The target was an XRE family transcriptional regulator from Alphaproteobacteria: MSGRGRLAWNLRLLRGARGLSQETLAVDAGVAAPYLSGIERGVRNPTVDVLDRLAGALGVEIDALLRAPDADDTPPMPLRAGRKPGRPRTPKAGYTG

The starting binder was a 122-residue nanobody (VHH): EVQLVESGGGLVQPGRSLTLSCAASGFTVKKNDVGWYRQAPGKQRELVALIVRHTGLYADSVKGRFTISRDNAKNSIYLQMNSLRPEDTALYYCAKTKKNGSAGNTSNVDYWGQGTQVTVSS

Here is the predicted structure of the unmutated complex.
Amino acid sequence: MSGRGRLAWNLRLLRGARGLSQETLAVDAGVAAPYLSGIERGVRNPTVDVLDRLAGALGVEIDALLRAPDADDTPPMPLRAGRKPGRPRTPKAGYTG
Amino acid sequence: EVQLVESGGGLVQPGRSLTLSCAASGFTVKKNDVGWYRQAPGKQRELVALIVRHTGLYADSVKGRFTISRDNAKNSIYLQMNSLRPEDTALYYCAKTKKNGSAGNTSNVDYWGQGTQVTVSS
């Protein structure tokens, strides 16, 4: 697994466990939300300073972002939206899903 | 049958340390998200610390003071609590949470222990 692959995998895992949206994590880490999305898709090569900010925003050490999965780990999948059957919109963007 | 049995709570003075233990049965702690929650009087139950694979995640109020760990051979998790403060006074619960769910949402907790009381007072 490449370094970008490990980063994408660990960010999805740790962000999901914290219940953070990509937008919220991006704000907390001081990066643009599309840039964070690209990191989680494995198509961006962030600097060490960006990794430091992401680790800080997640409350972890930087090595947690680059840790290889154990040999028997399954890669994290995006949360399945078991509540996606034509979601109604709300006046506030309070839907989380 | 899943069981989570906490121990190690007690009355301690501010600034002191305490270690909580949780023995799990009916599932393996290595393969699951497990952690500690607490409920102070008059407050809702809140996440304190969680192990996600090999990484500890912490509530902001305890970060740097508390350390979560696990022993896969004993199928147990631990919470080392240093520099205890009166606001850490609470009933502490060991919990197994759903994979792929936010641990901060207590509706994502599959199983709770009975809790162990920690009281930090002079």

The site on the target combined a helix running through W9, L13, L14, A17 and R18, a patch around G59, V60 and A64, and a loop carrying the acidic D70, D72 and D73. Numbering is sequential along each chain and follows no antibody scheme.

At the start, the binder's CDR2 loop made most of the contacts. Its V52, T55 and L57 covered a hydrophobic surface formed by target L13, L14, V60 and A64, while its R53 and H54 reached the acidic loop. Framework residue K63 rested against target G59, and A103 in CDR3 shared a backbone hydrogen bond with target A17.

Each variant was made from the best design so far, called the template, and compared with it. The structures and binding effects, however plausible, were all computed rather than measured.

Where H54W and Y58W were made together, the binder's predicted affinity slipped. H54 had lain against target R67 and D70 and hydrogen-bonded to D70, while Y58 only grazed target R18. The variant could not be placed reliably on the target. Tryptophan may have been too bulky for the histidine's polar niche, but either CDR2 edit could have been responsible.

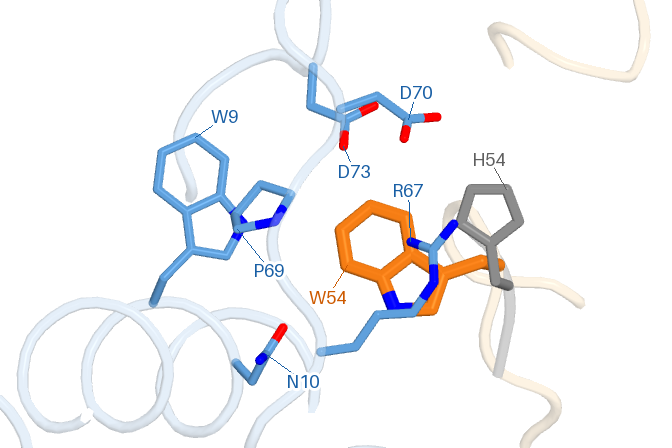
H54W near target W9, N10, R67, P69, D70 and D73, with the old side chain gray, the new one orange and target residues blue. Here and below, any dashes link polar atoms that lie close in one sampled model; the text counts only contacts that most of the models share.

With G56N and A103S, binding was expected to be poorer. G56 had sat at the edge of target G59 and V60, and A103 had held the backbone of target A17. Larger, more polar residues might disturb such close approaches, though no dependable structure emerged to show this.

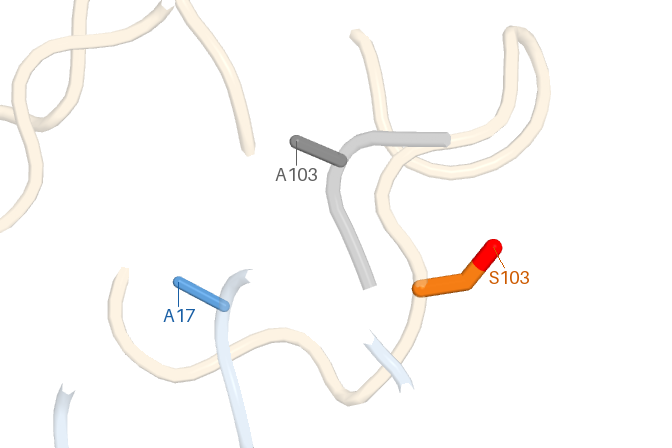
A103S beside target A17, with the variant laid onto the earlier design's pose.

Modeling suggested that, upon A103I alone, the binder lost affinity. Its position on the target also became uncertain. The hydrogen bond to target A17 needed no particular side chain, but isoleucine branches close to the backbone and may have made the required geometry harder to reach. The starting design remained the template.

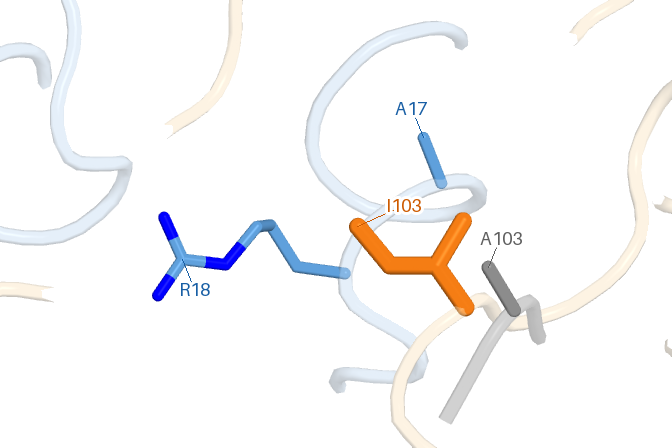
A103I with target A17 and R18.

Introducing K99Y and S102N gave an improvement in predicted binding. In CDR3, K99 had lacked a steady partner, whereas Y99 settled against target L13, T74, P75 and P76 and hydrogen-bonded to the T74 backbone. Tyrosine suits such a spot, offering a ring to leucine and proline and a hydroxyl to exposed backbone. S102 had only skimmed target G16 through G19, but N102 paired its backbone with that of G16 and leaned on G19. The binder also shifted, and its V52 reached target L14. Both edits entered the template, their separate contributions unresolved.

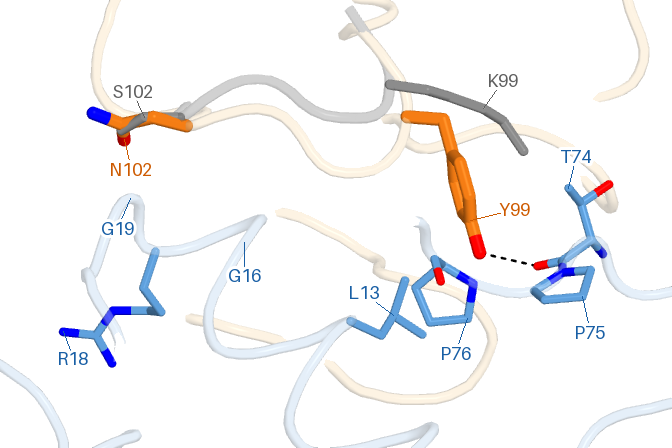
S102N and K99Y with target L13, G16, R18, G19, T74, P75 and P76.

R53Y with Y99F: a much worse binder, by prediction. R53 had contacted target L13 and formed salt bridges with target D70 and D73, and Y99 had bonded to the backbone of target T74. The edits removed a positive charge and a hydroxyl at once. Either loss could have mattered, and there was no trustworthy structure to separate them.

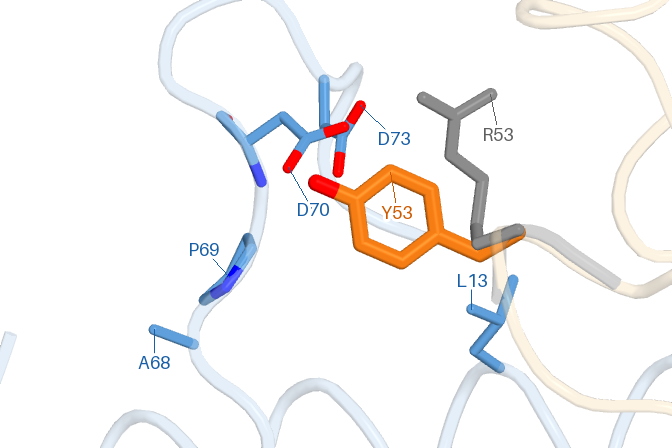
R53Y laid onto the earlier design's pose, with target L13, A68, P69, D70 and D73.

Scoring K31S with R53H suggested poorer predicted binding. In CDR1, K31 had formed a salt bridge with target D72, which serine hardly reached. H53 met target W9, L13, R67 and P69 and hydrogen-bonded to D73 and the A68 backbone, but lacked arginine's salt bridges. The new contacts apparently did not repay the loss of positive charge beside the acidic loop.

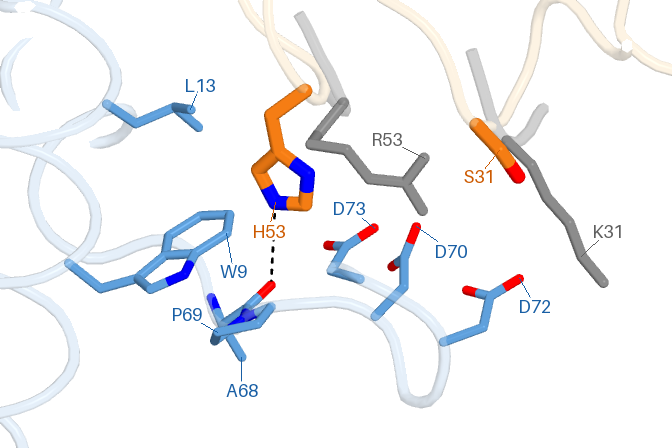
R53H and K31S with target W9, L13, A68, P69, D70, D72 and D73.

Where G101K was made, the computed affinity climbed. Glycine at this CDR3 position had brushed target G16 and A17, and lysine added only a faint contact with target M77. The contacts did not explain the gain, although replacing a flexible glycine may have steadied the loop. K101 was carried forward.

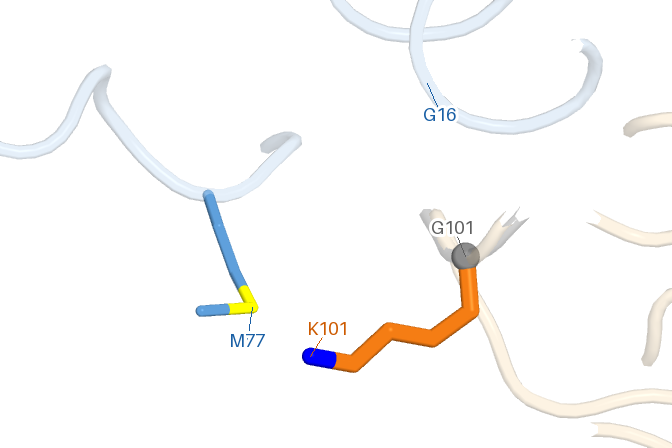
G101K with target G16 and M77.

If R53Q and G104N were added, binding was predicted to be better. Q53 gave up the salt bridges to target D70 and D73 but stayed against L13 and D73, and it hydrogen-bonded to target W9 and the T74 backbone. The acidic loop found other partners: binder K30 paired with target D70 and D72, and binder H54 bonded to target D73. Binder T55 lost touch with target A64, while N104 grazed target R18 where glycine had made no lasting contact. The rearranged polar network seemed the likelier source of the gain, though neither edit was isolated. Both joined the template.

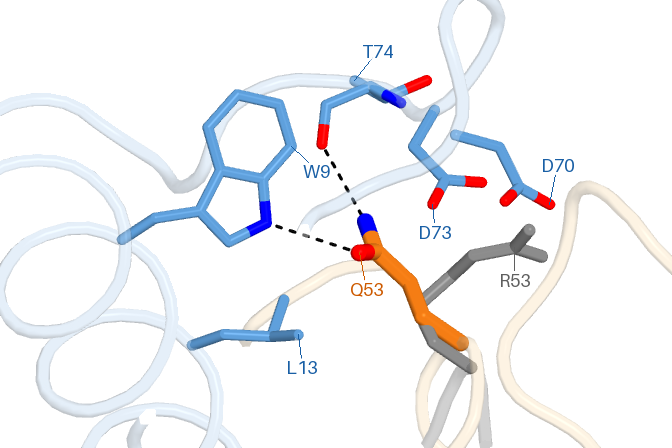
R53Q with target W9, L13, D70, D73 and T74.

Upon K30R, modeling suggested, the binder lost affinity. Arginine kept lysine's salt bridges with target D70 and D72, so the local contacts offered no explanation. Over in CDR3, N100 lost its hydrogen bonds to the backbone of target L13 and M77, perhaps reflecting a subtle change in how the binder sat.

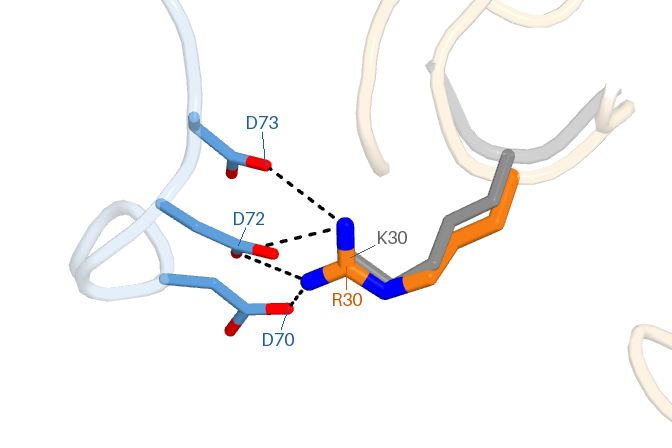
K30R with target D70, D72 and D73.

Introducing N100F brought a steep decline in predicted binding. N100 had hydrogen-bonded to the backbone of target R12, L13 and M77 and nestled against P76 and M77, linking the target's helix and loop. Phenylalanine is larger and lacks the amide's bonding groups, a plausible reason why no convincing bound arrangement was found.

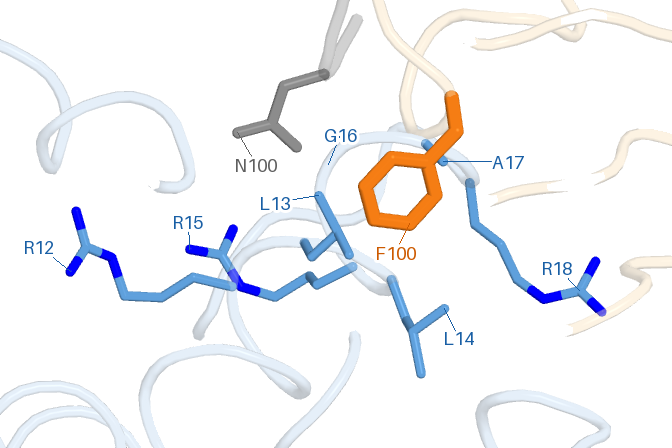
N100F laid onto the earlier design's pose, with target R12 through R18.

Q53R with N102D: a far worse binder in the models. R53 recovered its salt bridges with target D70 and D73, but glutamine's bonds to target W9 and T74 vanished. So did the salt bridges of binder K30 and the bond from binder H54 to target D73, although binder V52 and T55 gained some packing. D102 kept asparagine's contacts with target G16 and G19. Arginine may have displaced its neighbours from the acidic loop, but the new negative charge at 102 could also have contributed.

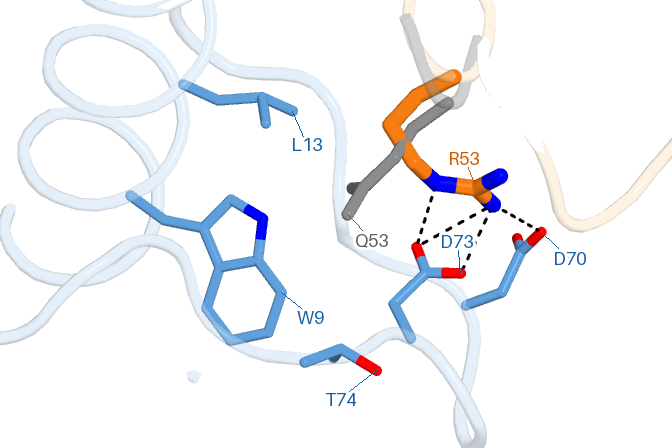
Q53R with target W9, L13, D70, D73 and T74.

Scoring D33W suggested roughly unchanged predicted binding. D33 in CDR1 had no stable contact, while tryptophan lay across target L13 and A17. Binder K30, V52 and T55 gained contacts with target D73, L14 and A64 respectively, but binder N100 lost its bond to target L13 and its packing with P76. Gains and losses may have cancelled, and the template kept D33.

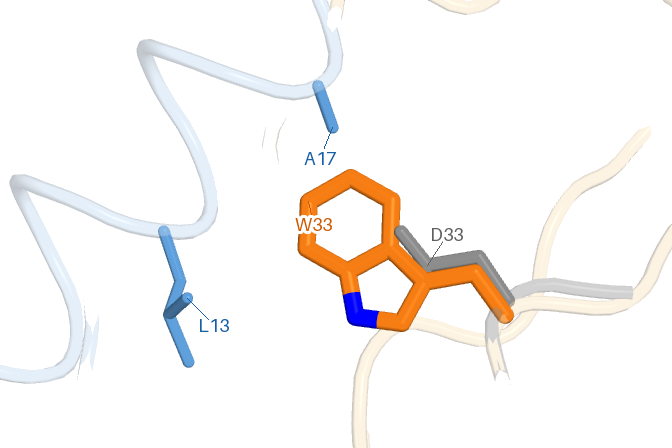
D33W with target L13 and A17.

Where K101A was made, predicted affinity was preserved. Alanine brushed target G16 and A17 just as lysine had, and binder K30 gained a salt bridge with target D73. Lysine's charge and length thus seemed dispensable, which fitted the idea that the earlier benefit came from replacing glycine. The template was left unchanged.

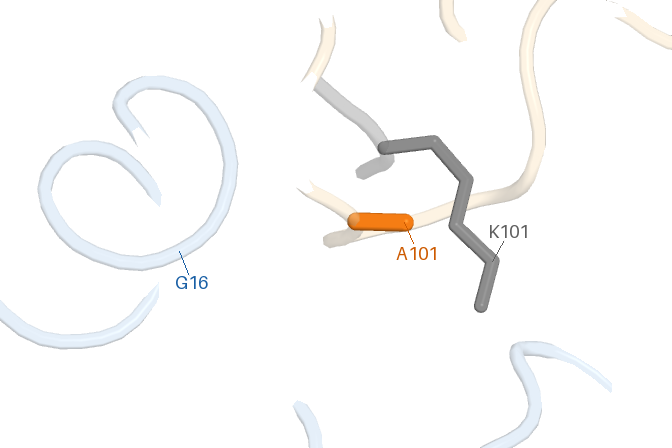
K101A beside target G16.

If T55P, L57D, Y58N and Y99R were combined, binding was expected to be far poorer. T55 and L57 had covered target L14, L57 and more faintly Y58 had met target R18, and Y99 had lain between target L13 and the T74 to P76 stretch. The variant had no reliable placement. Putting charges onto hydrophobic surfaces was a likely problem, but no single edit could be blamed.

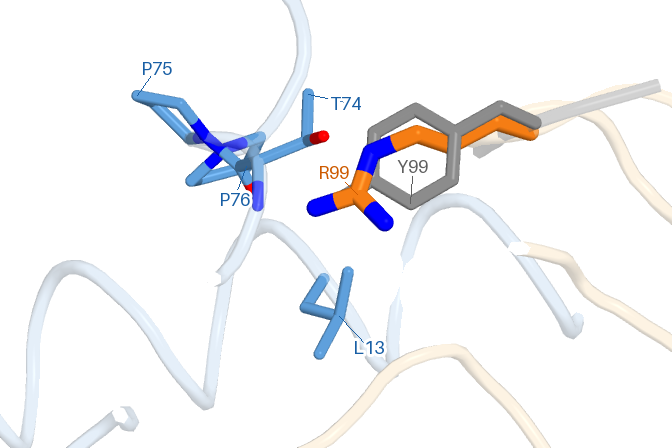
Y99R laid onto the earlier design's pose, with target L13, T74, P75 and P76.

Modeling suggested that, upon Y99G alone, the binder lost a great deal of affinity. Glycine kept none of tyrosine's contacts with target L13, T74, P75 and P76. Binder N100 and N102 also lost their bonds to the backbone of target L13 and G16, and a new bond from binder N104 to the backbone of target R18 did not compensate. This variant isolated the value of Y99, which appeared both to grip the target and to position its CDR3 neighbours.

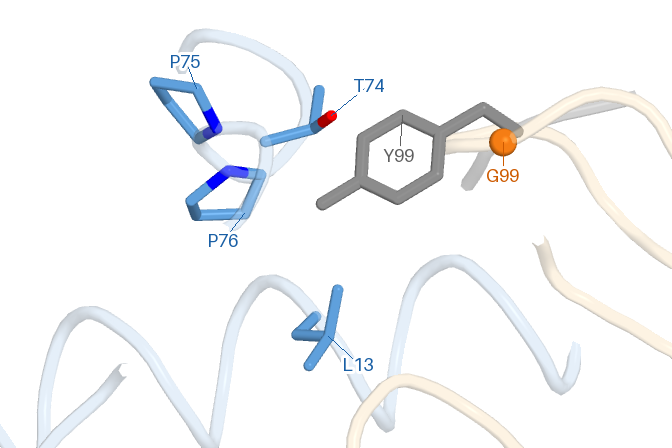
Y99G with target L13, T74, P75 and P76.

Introducing Y58I and Y99D produced a decline in computed binding. Position 58 merely traded a glancing contact with target R18 for one with target G59. D99, short and charged, held nothing where the ring had been. Binder N100 lost its bonds to target L13 and M77, and binder K30 its salt bridge to target D72. Given the glycine result, the missing tyrosine was the likelier cause.

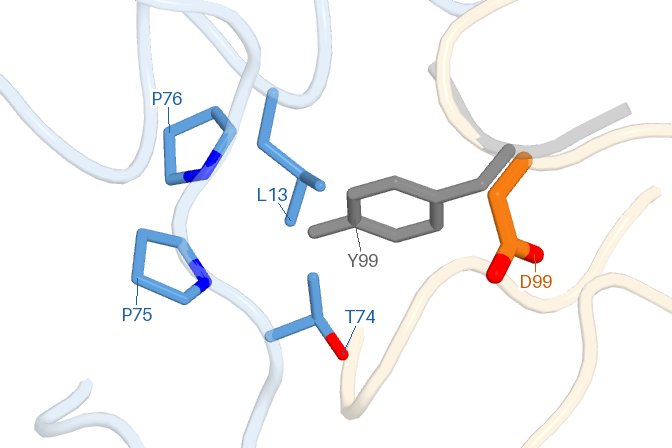
Y99D with target L13, T74, P75 and P76.

T97V with Y99P: a worse predicted binder. Position 97 made no steady contact before or after, and proline replaced none of tyrosine's. Binder N100 gained a bond to the backbone of target P75, but binder H54, N100 and N102 lost bonds to target D73, L13 and G16 respectively. Again, removing the ring seemed to loosen the surrounding interface.

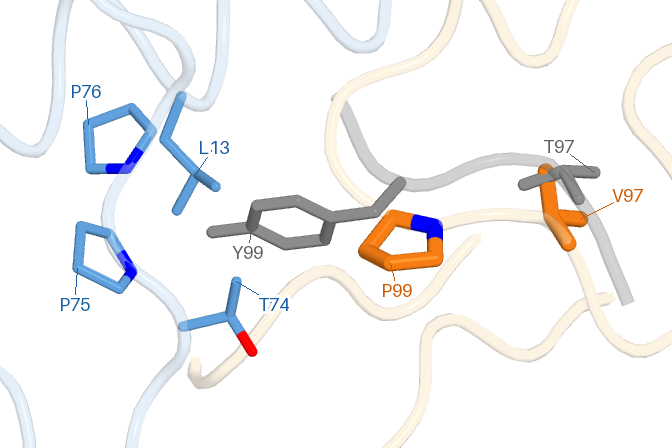
Y99P and T97V with target L13, T74, P75 and P76.

Scoring Y99I with A103Y pointed to much poorer predicted binding. Of tyrosine's partners, I99 retained only target T74, suggesting that hydrophobicity alone was insufficient. Y103 kept the backbone bond to target A17, added packing against A17 and R18, and hydrogen-bonded to R18. However, binder L57 lost target R18, and binder N100 lost its bonds to target L13 and M77. Either edit may have done harm, and neither was kept.

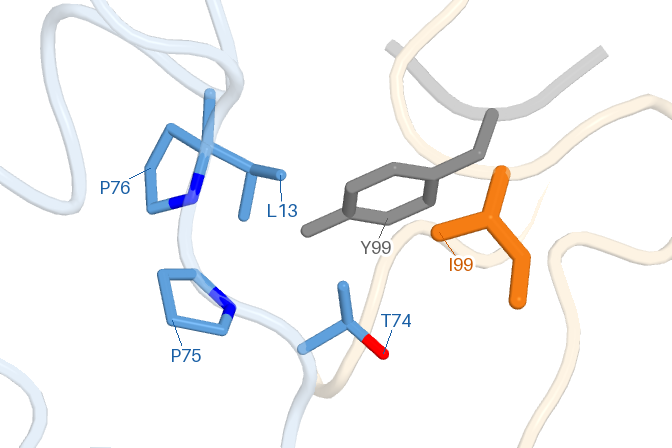
Y99I with target L13, T74, P75 and P76.

Where K30R, D33W, G56P and K101A were made together, predicted affinity climbed. R30 formed salt bridges with target D73 as well as D70 and D72, and W33 added packing against target L13 and A17. P56 lightly touched target V60 where glycine had no steady contact, and A101 still brushed target G16 and A17. Binder V52, H54 and T55 gained packing on target L14, D73 and A64. In exchange, H54 lost its bond to target D70, and binder N100 lost its bond to target L13 and its packing with P76.

Singly, K30R had been unfavourable, and D33W and K101A neutral. Proline may have stiffened CDR2 in a helpful shape, or the edits may have worked only in combination, but G56P was never tried alone. All four were carried forward.

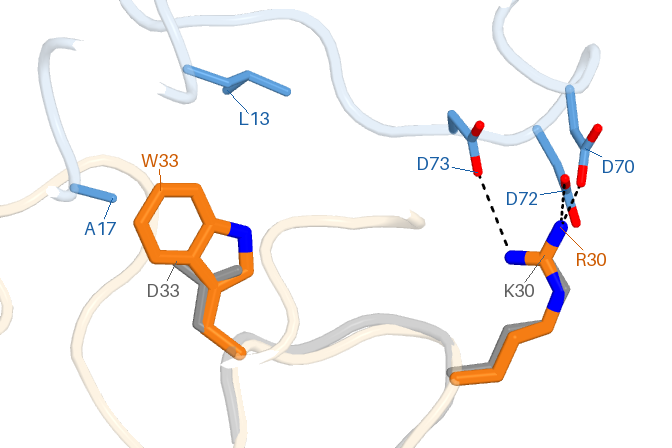
K30R and D33W with target L13, A17, D70, D72 and D73.

That variant was the best overall and was predicted to bind far better than the start, from which it differed by K30R, D33W, R53Q, G56P, K99Y, G101A, S102N and G104N.

Its sequence was: EVQLVESGGGLVQPGRSLTLSCAASGFTVRKNWVGWYRQAPGKQRELVALIVQHTPLYADSVKGRFTISRDNAKNSIYLQMNSLRPEDTALYYCAKTKYNANANNTSNVDYWGQGTQVTVSS

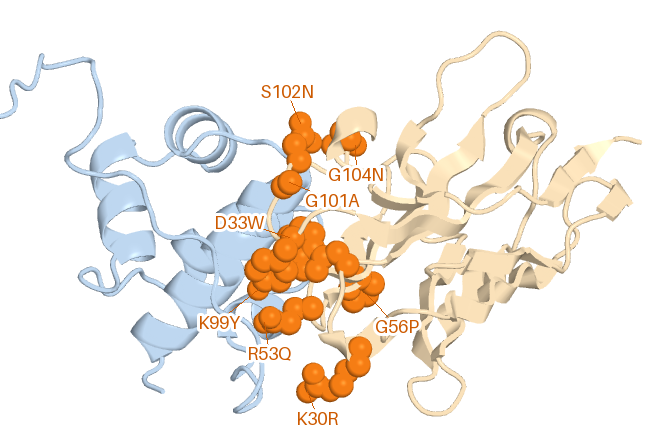
The whole final complex, with the target pale blue, the binder pale orange and side chains that differ from the start as orange spheres.

Taken together, the predictions favored a binder that covered the hydrophobic helix face around target L13 and L14 while hydrogen-bonding to nearby backbone. The clearest preferences lay in CDR3: tyrosine at 99, between target L13 and the loop around T74, and asparagine at 100, bonding to the backbone of target R12 and M77. Binder N102 and a small A103 supplied backbone pairing with target G16 and A17, and either lysine or alanine served in place of glycine at 101. Binder V52, T55 and L57 provided nonpolar cover, joined by W33, which brought no predicted gain alone.

At the target's acidic loop, the favored arrangement placed positive side chains at binder positions 30 and 31, with hydrogen-bonding glutamine and histidine at 53 and 54. The predictions argued against replacing Y99, putting a bulky nonpolar ring at 100, or using a branched side chain such as isoleucine at 103. With less certainty, because those edits came in groups, they also disfavored tryptophan at 54, negative charge at 57 or 102, and loss of the positive charge at 31.